How does an antibody grip a surface where greasy side chains sit among charged and polar ones? That was the problem posed by this site on a nucleotidyltransferase domain-containing protein from Paenibacillus, where isoleucines, leucines and a tyrosine lay beside lysine, glutamate and serine. Covering a hydrocarbon surface releases water, whereas burying a polar group carries a cost unless it finds a partner.

The target sequence was: MSIEESIIRQLSSHTYFNCEKLFIRGSYAFNLQNQYSDFDILVVSDDFIDLDIVTRKRILLKSLGENVEIKVDAICLSQKEYSYIFKISTDDSLNELKEVSL

The starting antibody Fv was: VH: QVQLVQSGAEVKKPGSSVKVSCKASGGTDKKLVISWVRQAPGQGLEWMGWILIYYGFPNYAQKFQGRVIITADESSNTAYMELNSLKSEDTAVYYCAKVEYRVSEDPDGPVTSYLDIWGQGTMVTVSS VL: DIVLTQTPLSLPVSLGDQASISCRSSQSLLNSDGNNLLHWYLQKPGQSPKLLIYKASNRASGVPDRFSGSGSGTDFTLKISRVEAEDLGVYFCSQSLQSPVFTFGAGTKLELK

Every structure and binding outcome here was computed, and none was measured. Numbering ran sequentially along each chain, without an antibody numbering scheme. Antibody residues carry the label VH or VL, and unlabelled residues belong to the target. Each candidate was compared with the parent sequence, meaning the best design up to that point.

The first candidate, VH Y101->H / VL P100->R, gave a predicted gain. In CDR-H3, the tyrosine had rested against Y84 and hydrogen-bonded to it, while the histidine lay against I88. In CDR-L3, the proline had touched I88, S89 and T90, and the arginine kept I88 while bonding to the K87 backbone. VH W50 also picked up S89. Neither mutation could take the credit alone, and both entered the parent sequence.

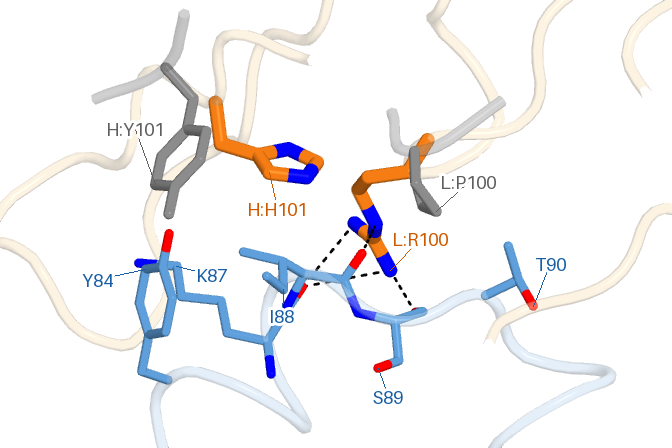
VH Y101->H / VL P100->R near Y84, K87, I88, S89 and T90, with old side chains in gray, new ones in orange and target residues in blue. Throughout, dashed lines are the polar contacts of just the one model drawn; the text goes by what most predictions agree on, which may be fewer bonds.

VH K31->R left predicted binding about the same. Both side chains at this CDR-H1 position leaned on Y84, so one long, positively charged residue apparently served as well as the other. The lysine stayed.

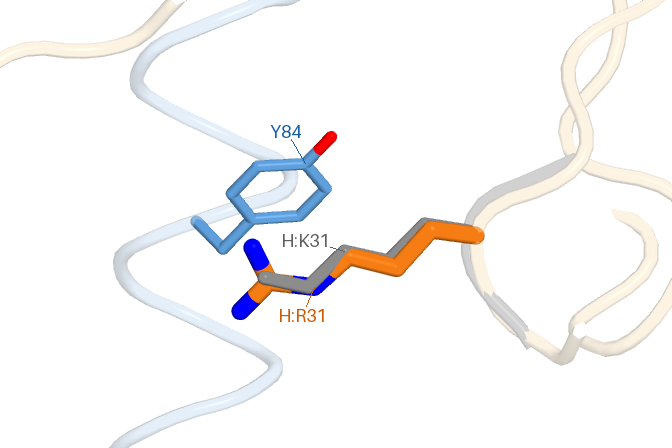
VH K31->R beside target Y84.

With VH F57->L, predicted binding was weaker. The CDR-H2 phenylalanine had spanned a hydrophobic patch formed by L42, I75, I85 and L97. Leucine reached only the isoleucines, and VH N59 lost its hydrogen bond to S89. The patch probably needed the breadth of the ring, which was retained.

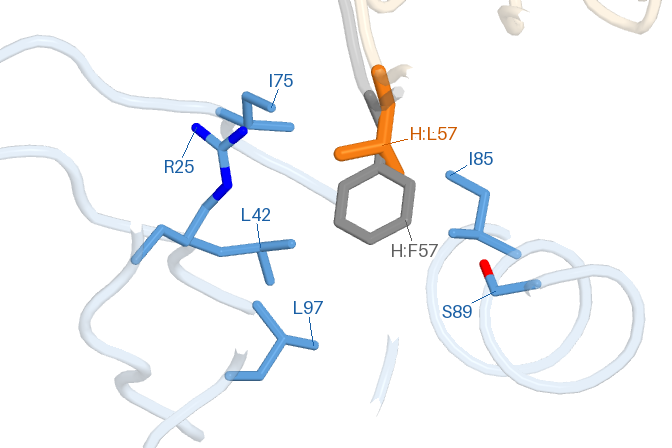
VH F57->L among target L42, I75, I85 and L97.

VH W50->H brought a predicted loss. Tryptophan in CDR-H2 had covered I88 and S89, whereas the smaller histidine made a hydrogen bond to the I88 backbone. VH L52 gained contact with Y84, but the backbone bond from VH G109 to K87 disappeared. The new polar contact seemed a poor trade for the large indole surface, and tryptophan remained.

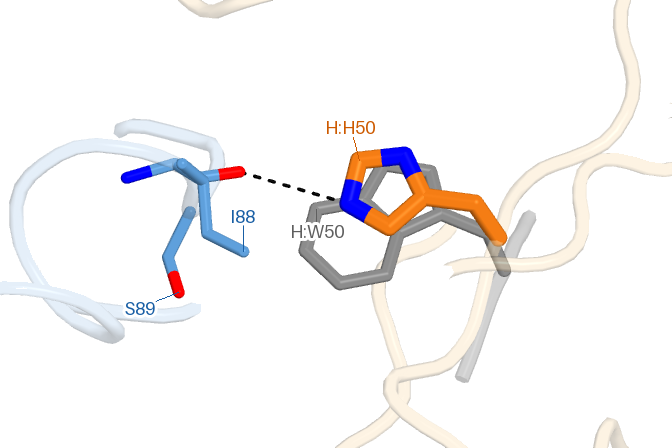
VH W50->H next to target I88 and S89.

Predicted binding was far weaker for VH V33->Y. The CDR-H1 valine had only grazed I88, and with tyrosine the complex could not be placed reliably. A bulky ring may have crowded the neighboring loops, though no trustworthy contacts were available to confirm that. The mutation was discarded.

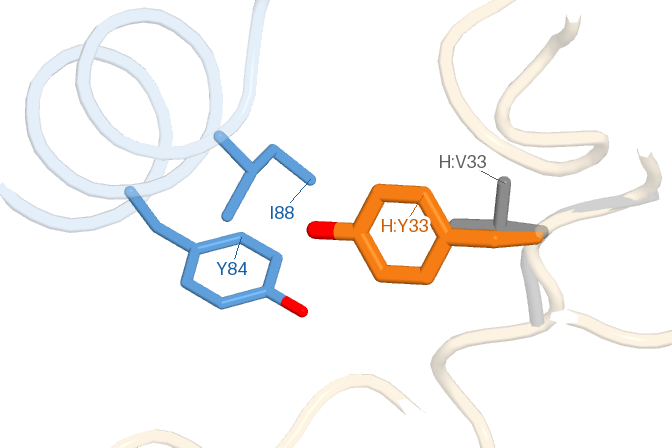
VH V33->Y laid onto the parent's pose, with target Y84 and I88.

VH V103->E made no appreciable difference to predicted binding. The CDR-H3 valine had sat against K87. Glutamate might have paired with that lysine, but it merely brushed K87 and Y84. VH V111 gained contact with I88 while VH D106 lost its backbone bond to K87, changes that may have cancelled. Valine was kept.

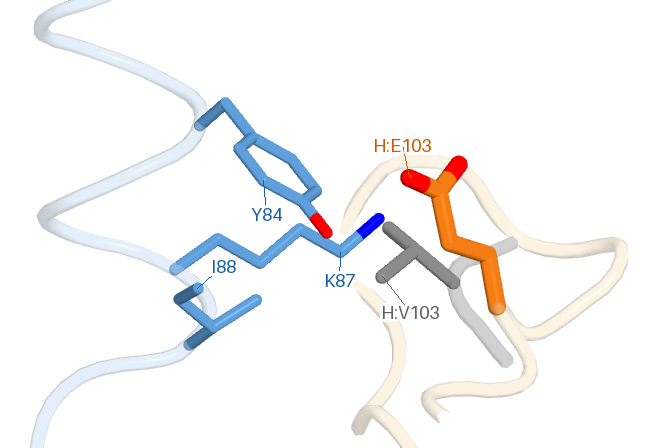
VH V103->E near target Y84, K87 and I88.

The prediction for VH H101->W was also essentially unchanged. Tryptophan lay against I88 just as histidine had, VH V103 gained contact with I88, and VH N59 no longer rested on T90. The position evidently had room for a larger ring without rewarding it, so histidine stayed.

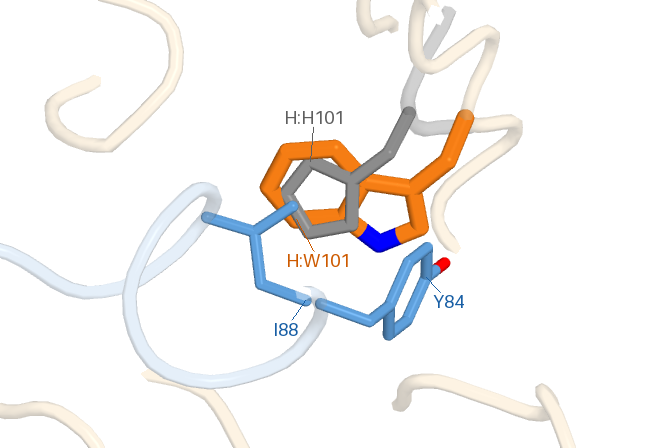
VH H101->W with target Y84 and I88.

For VH P107->L, predicted binding was stronger. The CDR-H3 proline had contributed a backbone hydrogen bond to K87. Leucine preserved it and laid its side chain across S83, Y84 and K87 on the target helix. That added coverage plausibly outweighed the loss of the backbone bond from VH D106 to K87. The leucine joined the parent sequence.

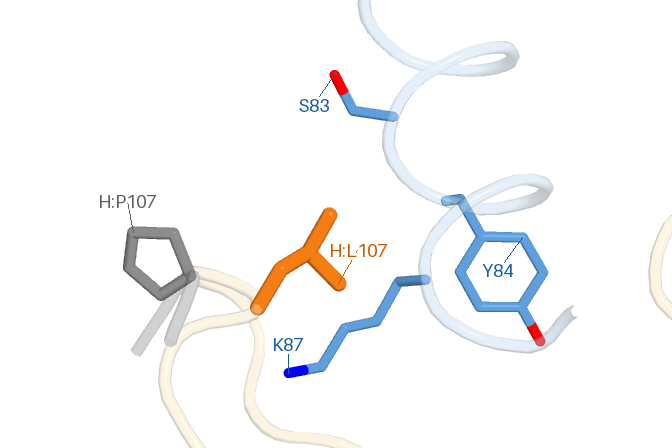
VH P107->L alongside target S83, Y84 and K87.

VL R100->L produced a predicted gain. In the current parent, the arginine touched I88 and bonded to the backbone of I88 and S89. Leucine kept only the nonpolar contact with I88. Around it, VL S99 formed a hydrogen bond to the I88 backbone and VH H101 formed one to Y84, although VH L107 no longer lay against K87. Leucine may have covered the isoleucine without the cost of partly burying a charge, leaving its neighbors to supply the polar contacts. It was carried forward.

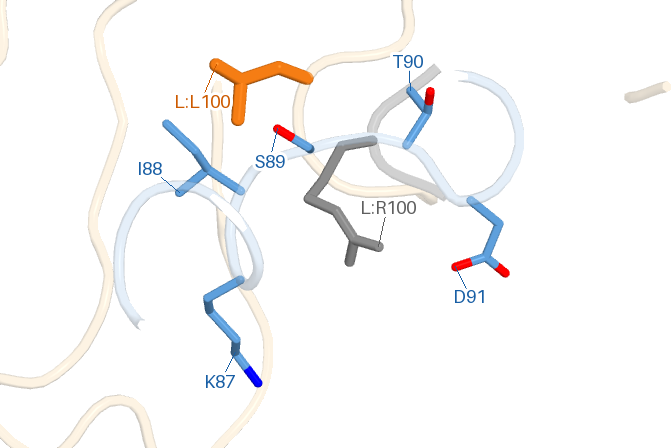
VL R100->L near target K87, I88, S89 and T90.

VH L52->Q caused a large predicted loss. This CDR-H2 leucine had nestled against Y84 and I85, and glutamine held only I85. The effect spread to CDR-H3, where VH V103 let go of Y84 and K87, and VH V111 of I88. A polar amide was probably ill suited to this oily spot, and the parent kept its leucine.

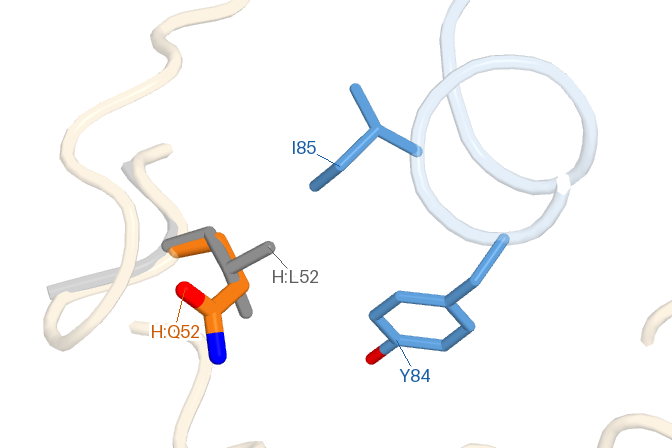
VH L52->Q facing target Y84 and I85.

Predicted binding held steady with VH Y55->F. Without the hydroxyl, this CDR-H2 residue gave up its hydrogen bond to E81, but the ring still contacted L77, E81 and I85 and now reached I53. VH K30 also came near the like charge of target R56. The ring seemed to matter more than its hydroxyl, and with nothing gained, tyrosine stayed.

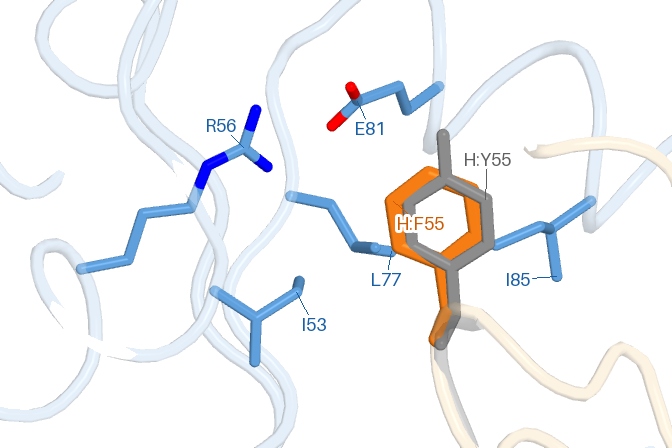
VH Y55->F among target I53, R56, L77, E81 and I85.

The pair VH Y54->D / VL L100->T made predicted binding much weaker. The CDR-H2 tyrosine had covered I53, which aspartate scarcely reached. Threonine exchanged the leucine's nonpolar contact with I88 for a hydrogen bond to its backbone. VH Y55 lost its bond to E81, while VH F57 gained S93. Each mutation uncovered an isoleucine, a likely cause, but their shares could not be separated. Neither was kept.

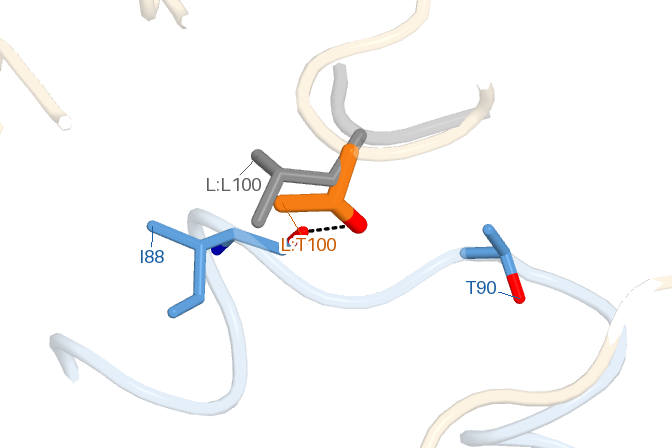
VL L100->T with target I88 and T90.

A large predicted loss followed VH L52->Y / VH L107->D. At VH 52, tyrosine kept Y84 but touched I88 in place of I85. At VH 107, aspartate abandoned S83 and Y84 and made only glancing contact with K87. VH K31 also lost Y84, and VH W50 lost S89. An oversized ring, the lost leucine surface or both could have been responsible. Both leucines remained.

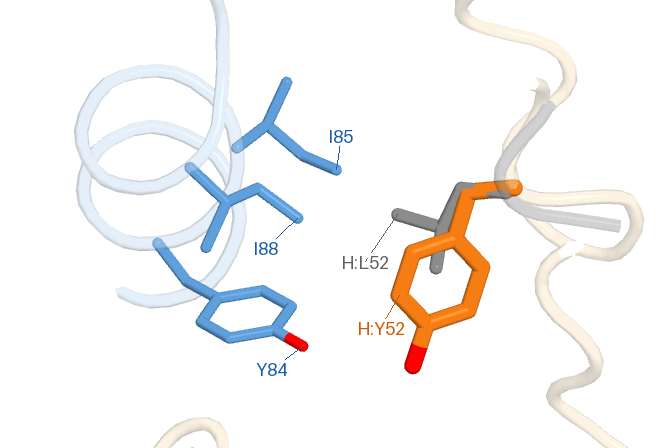
VH L52->Y near target Y84, I85 and I88.

VL V101->T was neutral for predicted binding. The CDR-L3 valine had rested on T90, and the similarly shaped threonine hardly touched it. That contact was presumably worth little, and the parent sequence stood.

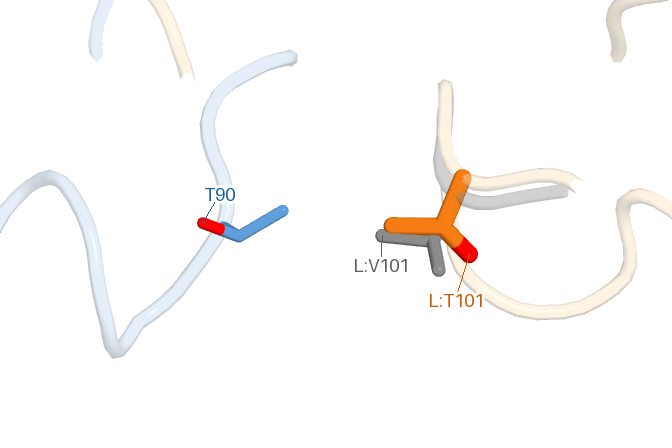
VL V101->T beside target T90.

Predicted binding became weaker with VH G56->R / VH N59->K, both in CDR-H2. The glycine had just skimmed I75, and arginine brought a positive charge close to target K57. The asparagine had hydrogen-bonded to S89, T90 and S93 and to the T90 backbone. Lysine made none of those bonds and simply lay against S89 and L94, while VH F57 lost L97. Repulsion and the broken network were both plausible causes, and the pair was dropped.

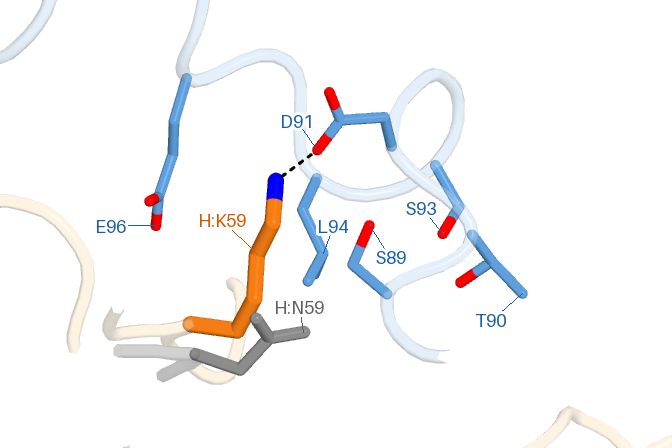
VH N59->K among target S89, T90, S93 and L94.

Restoring the original residue with VH H101->Y left predicted binding much as it was. Tyrosine hydrogen-bonded to Y84, as histidine did, and added ring contacts with Y84 and I88. VH L107 regained K87 as VH V103 lost it. The extra contacts brought no clear benefit, again suggesting a tolerant position, and histidine was retained.

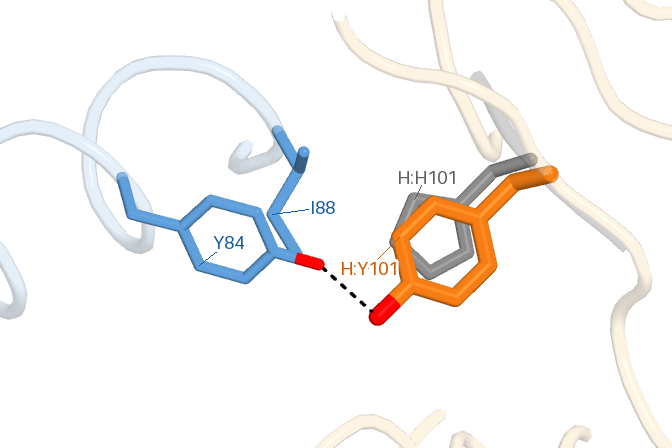
VH H101->Y with target Y84 and I88.

The best design overall carried VH Y101->H / VH P107->L / VL P100->L. Its modelled interface was confident, and its predicted binding was far stronger than that of the starting antibody.

Its sequence was: VH: QVQLVQSGAEVKKPGSSVKVSCKASGGTDKKLVISWVRQAPGQGLEWMGWILIYYGFPNYAQKFQGRVIITADESSNTAYMELNSLKSEDTAVYYCAKVEHRVSEDLDGPVTSYLDIWGQGTMVTVSS VL: DIVLTQTPLSLPVSLGDQASISCRSSQSLLNSDGNNLLHWYLQKPGQSPKLLIYKASNRASGVPDRFSGSGSGTDFTLKISRVEAEDLGVYFCSQSLQSLVFTFGAGTKLELK

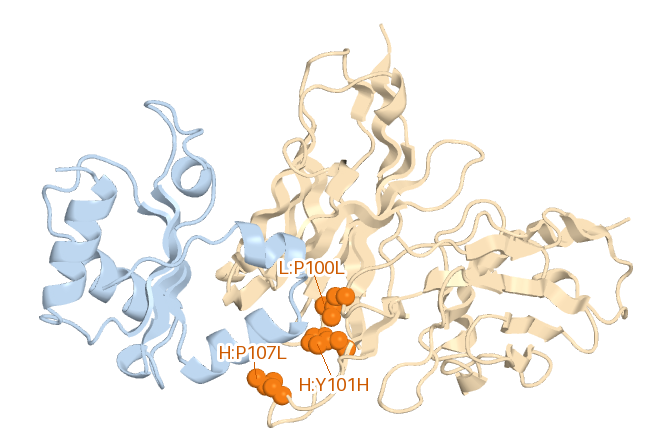
The whole final complex, with the target in pale blue, the antibody in pale orange and the side chains that differ from the start as orange spheres.

What did this target want? The predictions favored nonpolar coverage of the helix bearing Y84, I85 and I88, and of the patch beside it. That meant leucine at VH 52 against Y84 and I85, tryptophan at VH 50 over I88, and phenylalanine at VH 57 across L42, I75, I85 and L97. The mutations that gave predicted gains by themselves both installed leucine, at VH 107 against S83 and Y84 and at VL 100 against I88.

At VH 55, either tyrosine or phenylalanine served. Tyrosine at VH 54, glycine at VH 56 and the hydrogen-bonding asparagine at VH 59 looked worth keeping, though they were changed only in paired mutations. VH 101 accepted histidine, tyrosine or tryptophan, and VH 31, VH 103 and VL 101 tolerated the replacements tried.

The predictions argued against a bulky ring at VH 33 and against smaller side chains at VH 50 and VH 57, and less certainly against a positive charge near target K57. Above all, they disfavored giving up well-fitted hydrophobic contacts for polar side chains, even when the exchange offered a new hydrogen bond.